Shaping a nanobody against a YCII-related protein

A methionine projects from a helix of the target, a YCII-related domain-containing protein from Actinomycetes, offering a flexible, oily side chain to a binder. The site around it takes in the rest of that helix, the preceding loop and a nearby strand.

Target sequence: MRYMMMHKLDESVPGNFEPTPEFMKTMGAYFEEVGRAGILVAAEGLCKSSEESARITATKGKKIITDGPFTETKELIAGFGLVEVRSKEEAVEWAKRFVDVFVEHGIDVEVDVRRVSEGPHEG

Starting nanobody (VHH): EVQLVESGGRLVRTGGSLRLSCAASGFPYGAVYVGWFRQAPGKEREVVAAILIAIGLTWHADFVKGRFTISRDNAKNTVYLQMNSLKPEDTAVYYCAANDLGGDLSEDDFEYWGQGTQVTVSS

Here is the predicted structure of the unmutated complex.
């Protein structure tokens, strides 16, 4: 089963998008373990919403385009991982270990774990 | 066989720009980090920048911040170093290096190295 893990960082907190070498080391160890487990389908980090971003909304047929930065600084996705695992519980365990990287470095983070829609042949 | 092949080094004038490329292949689980190092004549090799391949998280040494940018194109298995506002003190052999086991950003934690590409910045 595939799960998307989306993490959110507060864009208003100085340093949240400026990794130290120590943070890089800890995050690297996490992704080395993920790689050995063979579960990672895709992952990307995202820039702040102040860096070439836009939001397109449609309400009652009217489209509105808003350039960044966005005001919901605590709710914005800062990156994602798509994993192939056996259960939600396994996905949550990998997400907890991801969160541990931030905790070790004193960074507040939120991670949503969502099951990917597979259509009619979901097992 | 892991292979790293740098290209793009040449002679440029002070204030000029240059883009280095590092083509990577042969990693069973992909590289965890790719970094650029440089060695000037008579100096020890030093880390310039590094990128965590899975999510594009980057780090740059203070002496190049605002001037050099590491990036990657995972579809091409290639890492770049865009070098702007070049100074004579940037003259060095530039090495691409990679790590698939994690660790810190020191030379000792990078197991795989390219042959280097010469960058020369003239007055």
């Amino acid at each position: 089963m595939r799960y998307m893990m989306m993490h959110k960082l507060d864009e208003s907190v100085p340093g949240n998008f400026e990794p130290t070498p120590e943070f890089m080391k800890t995050m690297g160890a996490y992704f080395e373990e993920v790689g050995r487990a063979g579960i990672l389908v895709a992952a990307e980090g995202l820039c702040k919403s102040s860096e070439e971003s836009a939001r397109i909304t449609a309400t009652k047929g009217k489209k509105i385009i808003t350039d960044g930065p966005f005001t919901e600084t605590k709710e914005l996705i800062a990156g994602f991982g798509l994993v192939e695992v056996r259960s939600k519980e396994e996905a949550v365990e990998w997400a907890k270990r991801f969160v541990d990287v931030f905790v070790e470095h004193g960074i507040d983070v939120e991670v949503d774990v969502r099951r990917v829609s597979e259509g009619p042949h979901e097992g | 066989e892991v292979q790293l092949v740098e290209s793009g080094g040449r002679l440029v004038r002070t204030g000029g720009s240059l883009r280095l490329s590092c083509a990577a292949s042969g990693f069973p689980y992909g590289a965890v980090y790719v970094g650029w190092f440089r060695q000037a004549p008579g100096k020890e090799r030093e880390v310039v920048a590094a990128i965590l391949i899975a999510i594009g998280l980057t780090w740059h040494a203070d002496f190049v911040k605002g001037r050099f940018t590491i990036s990657r194109d995972n579809a091409k298995n290639t890492v770049y170093l865009q070098m702007n506002s070049l100074k004579p003190e940037d003259t060095a052999v530039y090495y691409c290096a990679a790590n698939d086991l994690g660790g810190d950003l020191s030379e000792d934690d990078f197991e795989y190295w390219g042959q280097g590409t010469q960058v020369t910045v003239s007055s």

All structures and outcomes here are computed, and none is measured. Numbering is sequential along each chain and follows no antibody scheme.

The methionine is target M24, met at the start by binder Y33, L57 and W59. Farther along the helix, target F31 lies against binder L52, A54 and I55. At the strand, binder I55 forms a backbone hydrogen bond with target G45, and binder R72 a salt bridge with target E44.

Mutant 1. L52V shortens a side chain in the binder's CDR2, and predicted affinity is essentially unchanged. Leucine rests on target M27 and F31, whereas valine meets target M24, and binder L57 picks up the contact with M27. This redistribution of nonpolar packing may offset the loss. The starting design remains the running best.

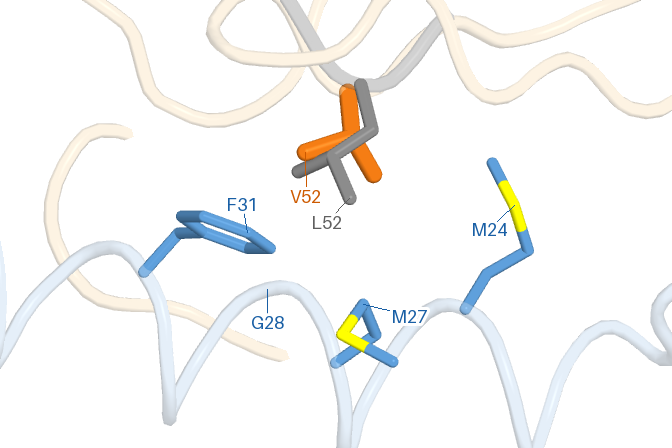
L52V beside target M24, M27, G28 and F31, with the old side chain gray, the new one orange and target residues blue. In every panel, a dashed line is a polar contact in that particular model; the text follows the consensus of the predictions, so the two can differ.

Mutant 2. With W59E in CDR2, the modelled interface deteriorates. Tryptophan spans target P21 and M24, but glutamate reaches only P21, and binder L105 loses its own contact with that proline. A smaller, charged side chain is probably poor cover for this nonpolar patch, and W59 stays.

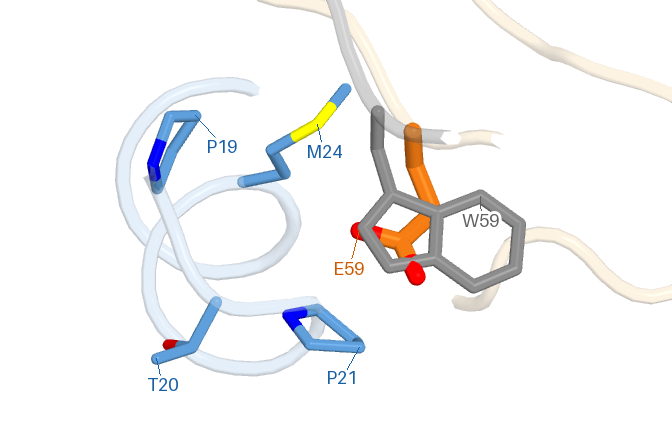
W59E with target P19, T20, P21 and M24.

Mutant 3. I51V, also in CDR2, leaves predicted affinity about where it was. Either residue only grazes target M24, so the deleted methyl group seems to contribute little to the interface. The change is not kept.

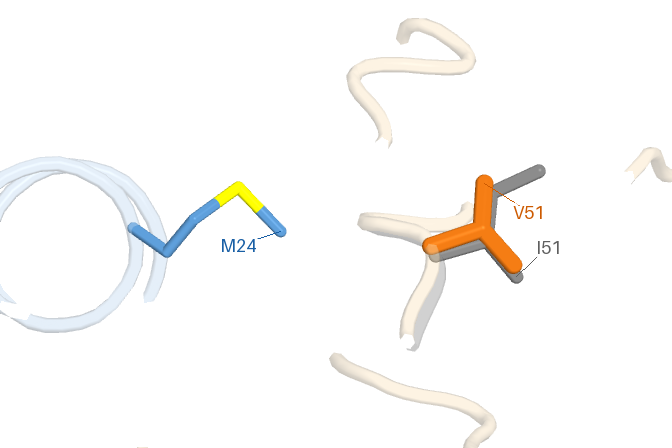
I51V near target M24.

Mutant 4. A50I enlarges the neighbouring CDR2 residue, and the modelled interface holds steady. Isoleucine, like alanine, hardly reaches target M24, while binder I55 loses its packing against target A43. The added bulk finds no new surface to cover, and the running best keeps alanine.

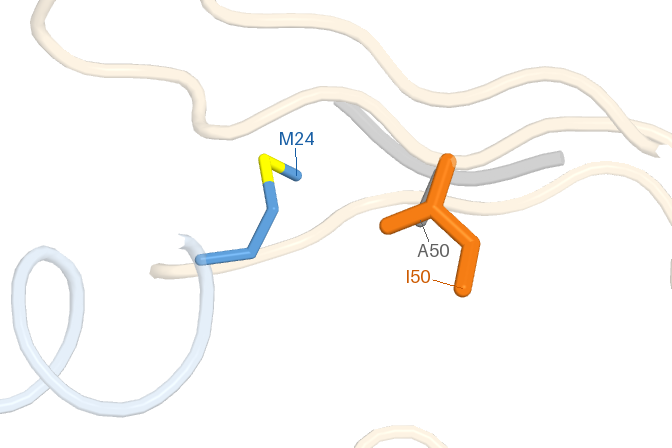
A50I near target M24.

Mutant 5. G102A adds a methyl group in CDR3, and predicted affinity increases. Glycine only brushes target E32, but alanine settles against target G28 and A29 and hydrogen-bonds to E32 through its backbone. Binder L101 also gains contact with E32. Those small helix residues plausibly leave a shallow space that suits a methyl group, and alanine may also steady the loop. This mutant becomes the running best.

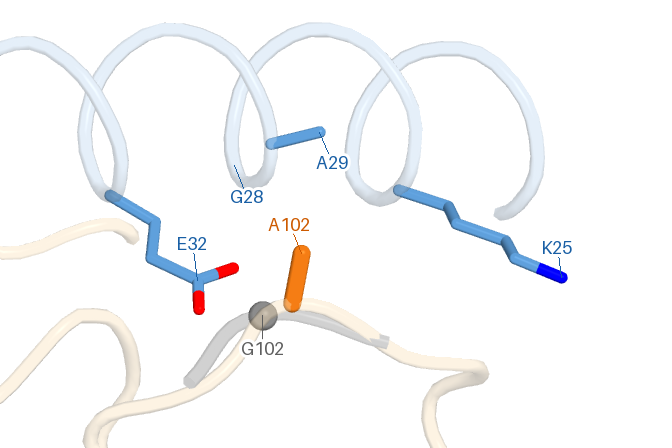
G102A with target K25, G28, A29 and E32.

Mutant 6. A102D puts an acid at the same position, and predicted affinity decreases sharply. Alanine's contacts give way to a glancing approach to target K25. Binder Y33 loses its packing on target G28 and its hydrogen bonds to the backbone of target M24 and K25, although binder Y29 gains contact with target G35 and R36. Aspartate is probably too large and polar for the space, and target E32 may repel it. A102 stays.

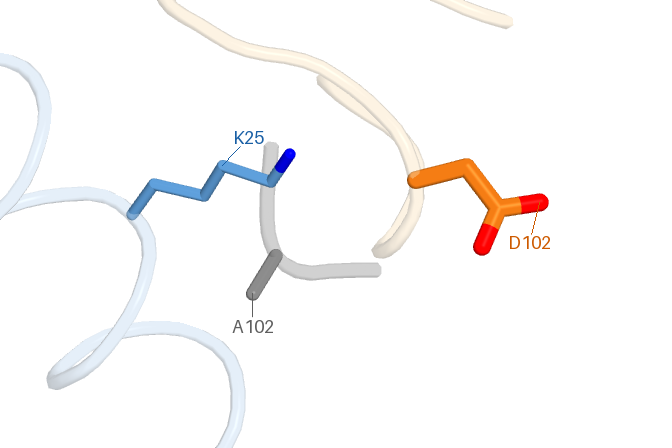
A102D near target K25, with the old binder laid onto the new pose.

Mutant 7. After L52H in CDR2, the modelled interface deteriorates severely. Leucine covers target M27 and F31, but the histidine version cannot be placed reliably on the target, so there are no new contacts to read. Since valine is tolerated, a reasonable inference is that this position accepts aliphatic side chains more readily than a polar ring. The change is dropped.

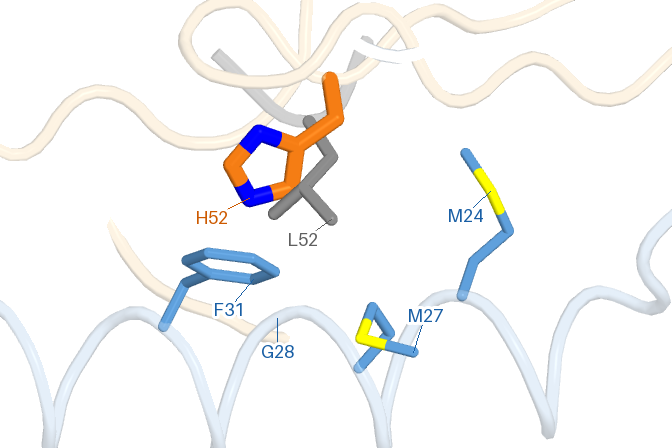
L52H with target M24, M27, G28 and F31.

Mutant 8. I55L moves a side-chain branch in CDR2, with no appreciable effect on predicted affinity. Leucine keeps the contact with target F31 and the backbone bond to G45, while trading target A43 and E44 for H7, M27 and F98. Binder A54 gains a backbone bond with target E44, and binder L52 reaches target M24 as binder L57 and W59 let go of it. Gains and losses apparently cancel, and I55 remains.

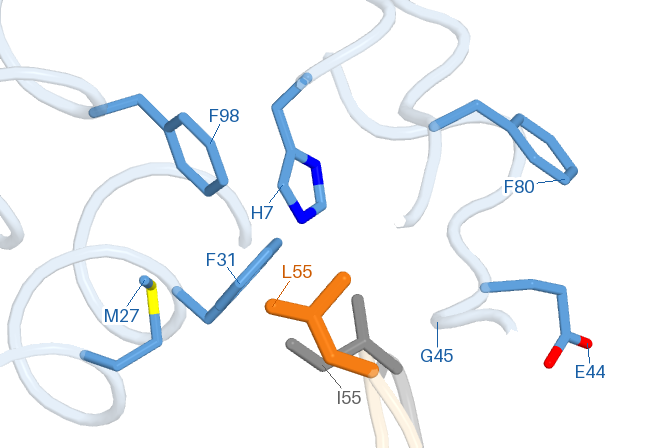
I55L among target H7, M27, F31, E44, G45, F80 and F98.

Mutant 9. D100S removes a charge from CDR3, and the modelled interface is neither better nor worse. Both residues make only marginal contact with target E32, which suggests that the charge matters little here. The running best keeps D100.

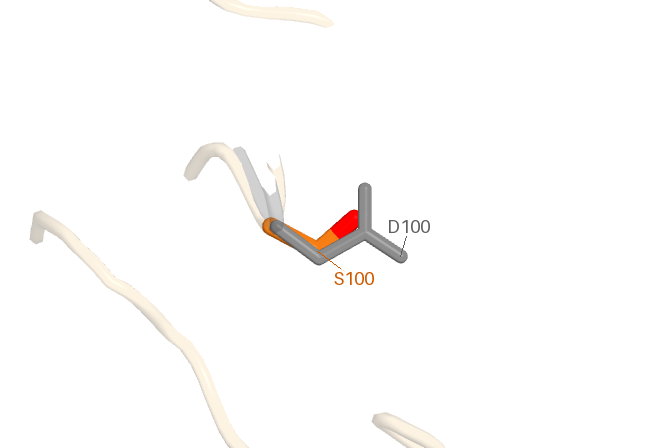
D100S, with no target residue close enough to be drawn.

Mutant 10. Y29E in CDR1 and I51P in CDR2 come together, and predicted affinity decreases steeply. In the running best, binder Y29 only skims target G35, as binder I51 does target M24. The mutant yields no trustworthy arrangement of the complex. Proline may distort the backbone supporting CDR2, or glutamate may be unwelcome, but their effects cannot be separated. Neither is kept.

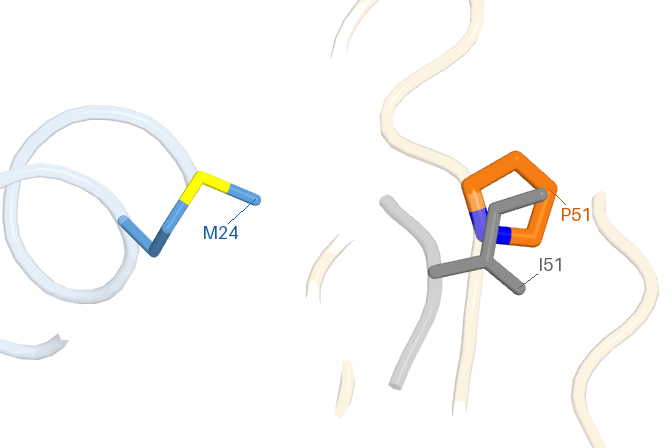
I51P near target M24.

Mutant 11. With T58P in CDR2, the modelled interface improves. Proline, like threonine, scarcely meets target P19 and M24, so its own contacts do not explain the result. Elsewhere, binder Y29 gains packing on target G35 and R36, and binder R72 hydrogen-bonds to the backbone of target A43. Binder Y33 loses its bond to target K25, and binder I55 its contact with target E44. Proline may act indirectly by restricting the loop's shape. It joins G102A in the running best.

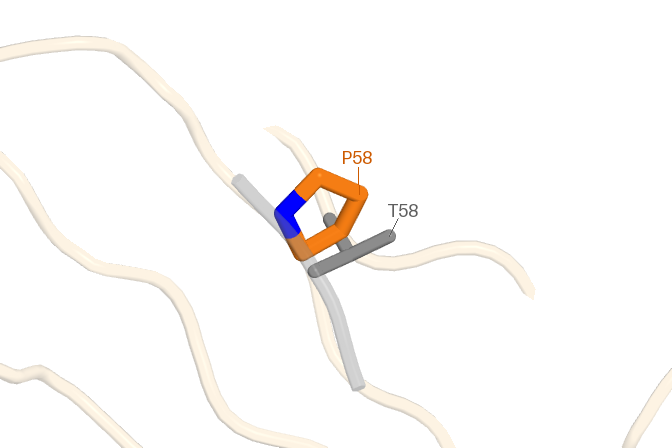
T58P, with no target residue near enough to be shown.

Mutant 12. I55V trims a CDR2 side chain, and predicted affinity stays level. Valine preserves the packing on target F31 and the backbone bond with G45, and adds contacts with target A43 and E44. Isoleucine, leucine and valine all share the F31 and G45 interactions, which may be why they fare alike. The change is not carried forward.

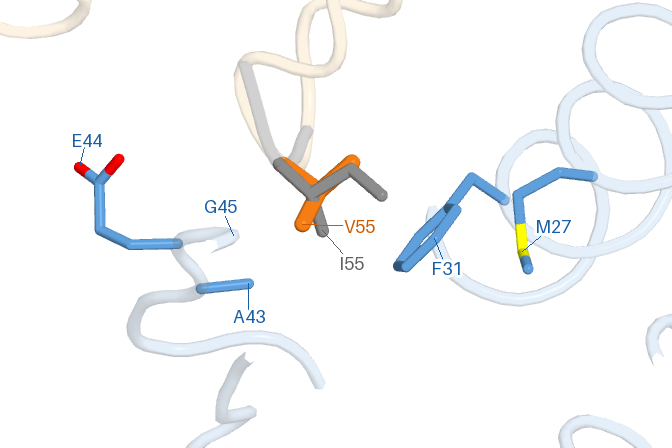
I55V with target M27, F31, A43, E44 and G45.

Mutant 13. Y33F in CDR1 is paired with L101T in CDR3, and predicted affinity increases. Phenylalanine gives up tyrosine's hydrogen bond to the backbone of target M24 but still lies against M24 and G28. Threonine contacts target E32 as leucine does, and binder L52 gains contact with target G28. The tyrosine hydroxyl appears dispensable in this setting, though neither change can take the credit alone. Both enter the running best.

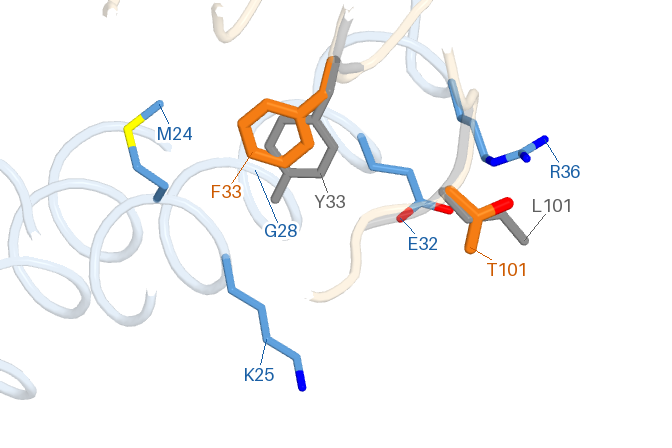
Y33F and L101T with target M24, K25, G28, E32 and R36.

Mutant 14. F33W enlarges that CDR1 ring, and the modelled interface deteriorates greatly. Tryptophan keeps target M24 but loses G28, and binder L105 comes away from M24. A glycine leaves a flat spot on a helix, and this one seems to accommodate the single ring of phenylalanine or tyrosine better than a bulkier indole. F33 stays.

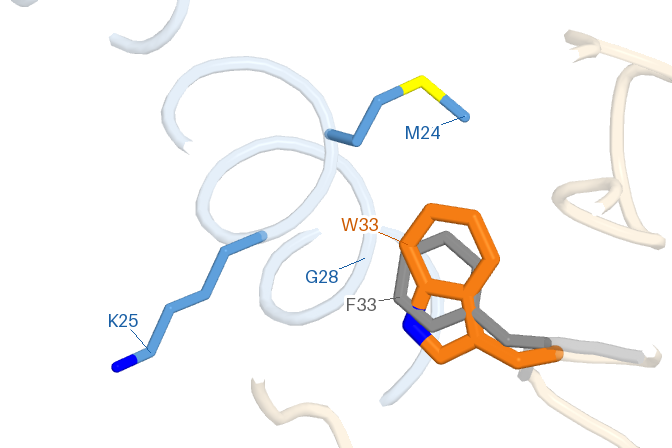
F33W with target M24, K25 and G28.

Mutant 15. V32L in CDR1 and D100Q in CDR3 together make little difference to predicted affinity. Leucine retains valine's contacts with target G28 and E32 and extends to F31. Aspartate lies at the fringe of target E32 and R36, and glutamine at that of E32 alone. Binder Y29 loses its packing on target G35 and R36, perhaps cancelling the gain. Neither change is adopted.

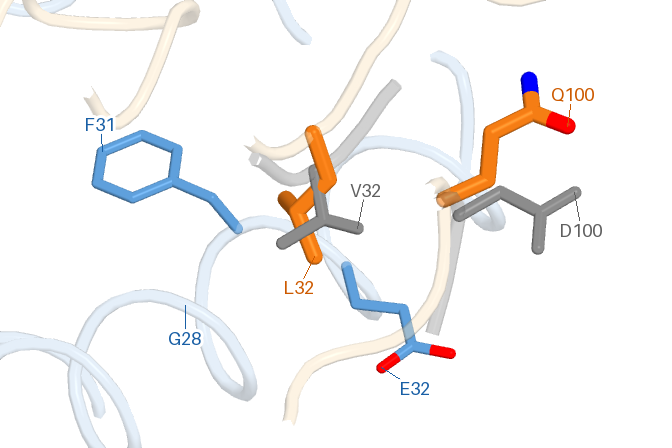
V32L and D100Q with target G28, F31 and E32.

The overall best is mutant 13, which carries Y33F, T58P, L101T and G102A. Its modelled interface is far better than the starting one and is predicted with confidence.

Final sequence: EVQLVESGGRLVRTGGSLRLSCAASGFPYGAVFVGWFRQAPGKEREVVAAILIAIGLPWHADFVKGRFTISRDNAKNTVYLQMNSLKPEDTAVYYCAANDTAGDLSEDDFEYWGQGTQVTVSS

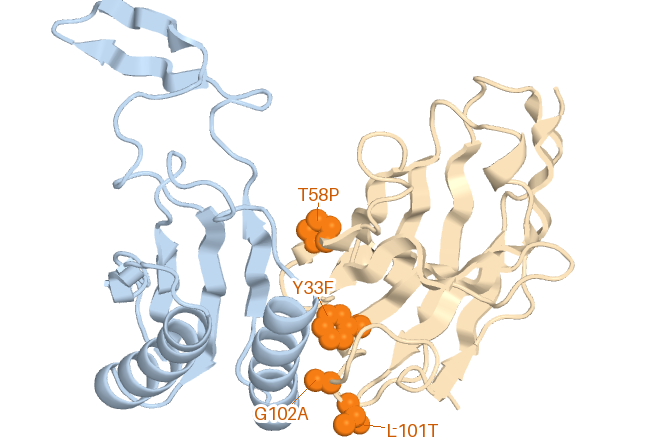
The whole final complex, with the target pale blue, the binder pale orange and the side chains that differ from the start as orange spheres.

Against this target, the predictions favor closely fitted nonpolar cover along the helix. That means a single aromatic ring at binder position 33 over target M24 and G28, an aliphatic residue at binder 52 near target M27 and F31, tryptophan at binder 59 across target P21 and M24, and alanine at binder 102 against target G28 and A29. Binder 55 accepts any of the branched aliphatic residues, each keeping the backbone bond to target G45. Proline is favored at binder 58, while threonine at 101 is supported only alongside F33. Salt bridges from binder R72 to target E44 and from binder D104 to target K25 complete the model, though no mutant tests them.

The predictions disfavor an acid at binder 59 or 102, histidine at 52, tryptophan at 33, and Y29E combined with I51P. They also give little reward for added contacts that come at the expense of existing ones.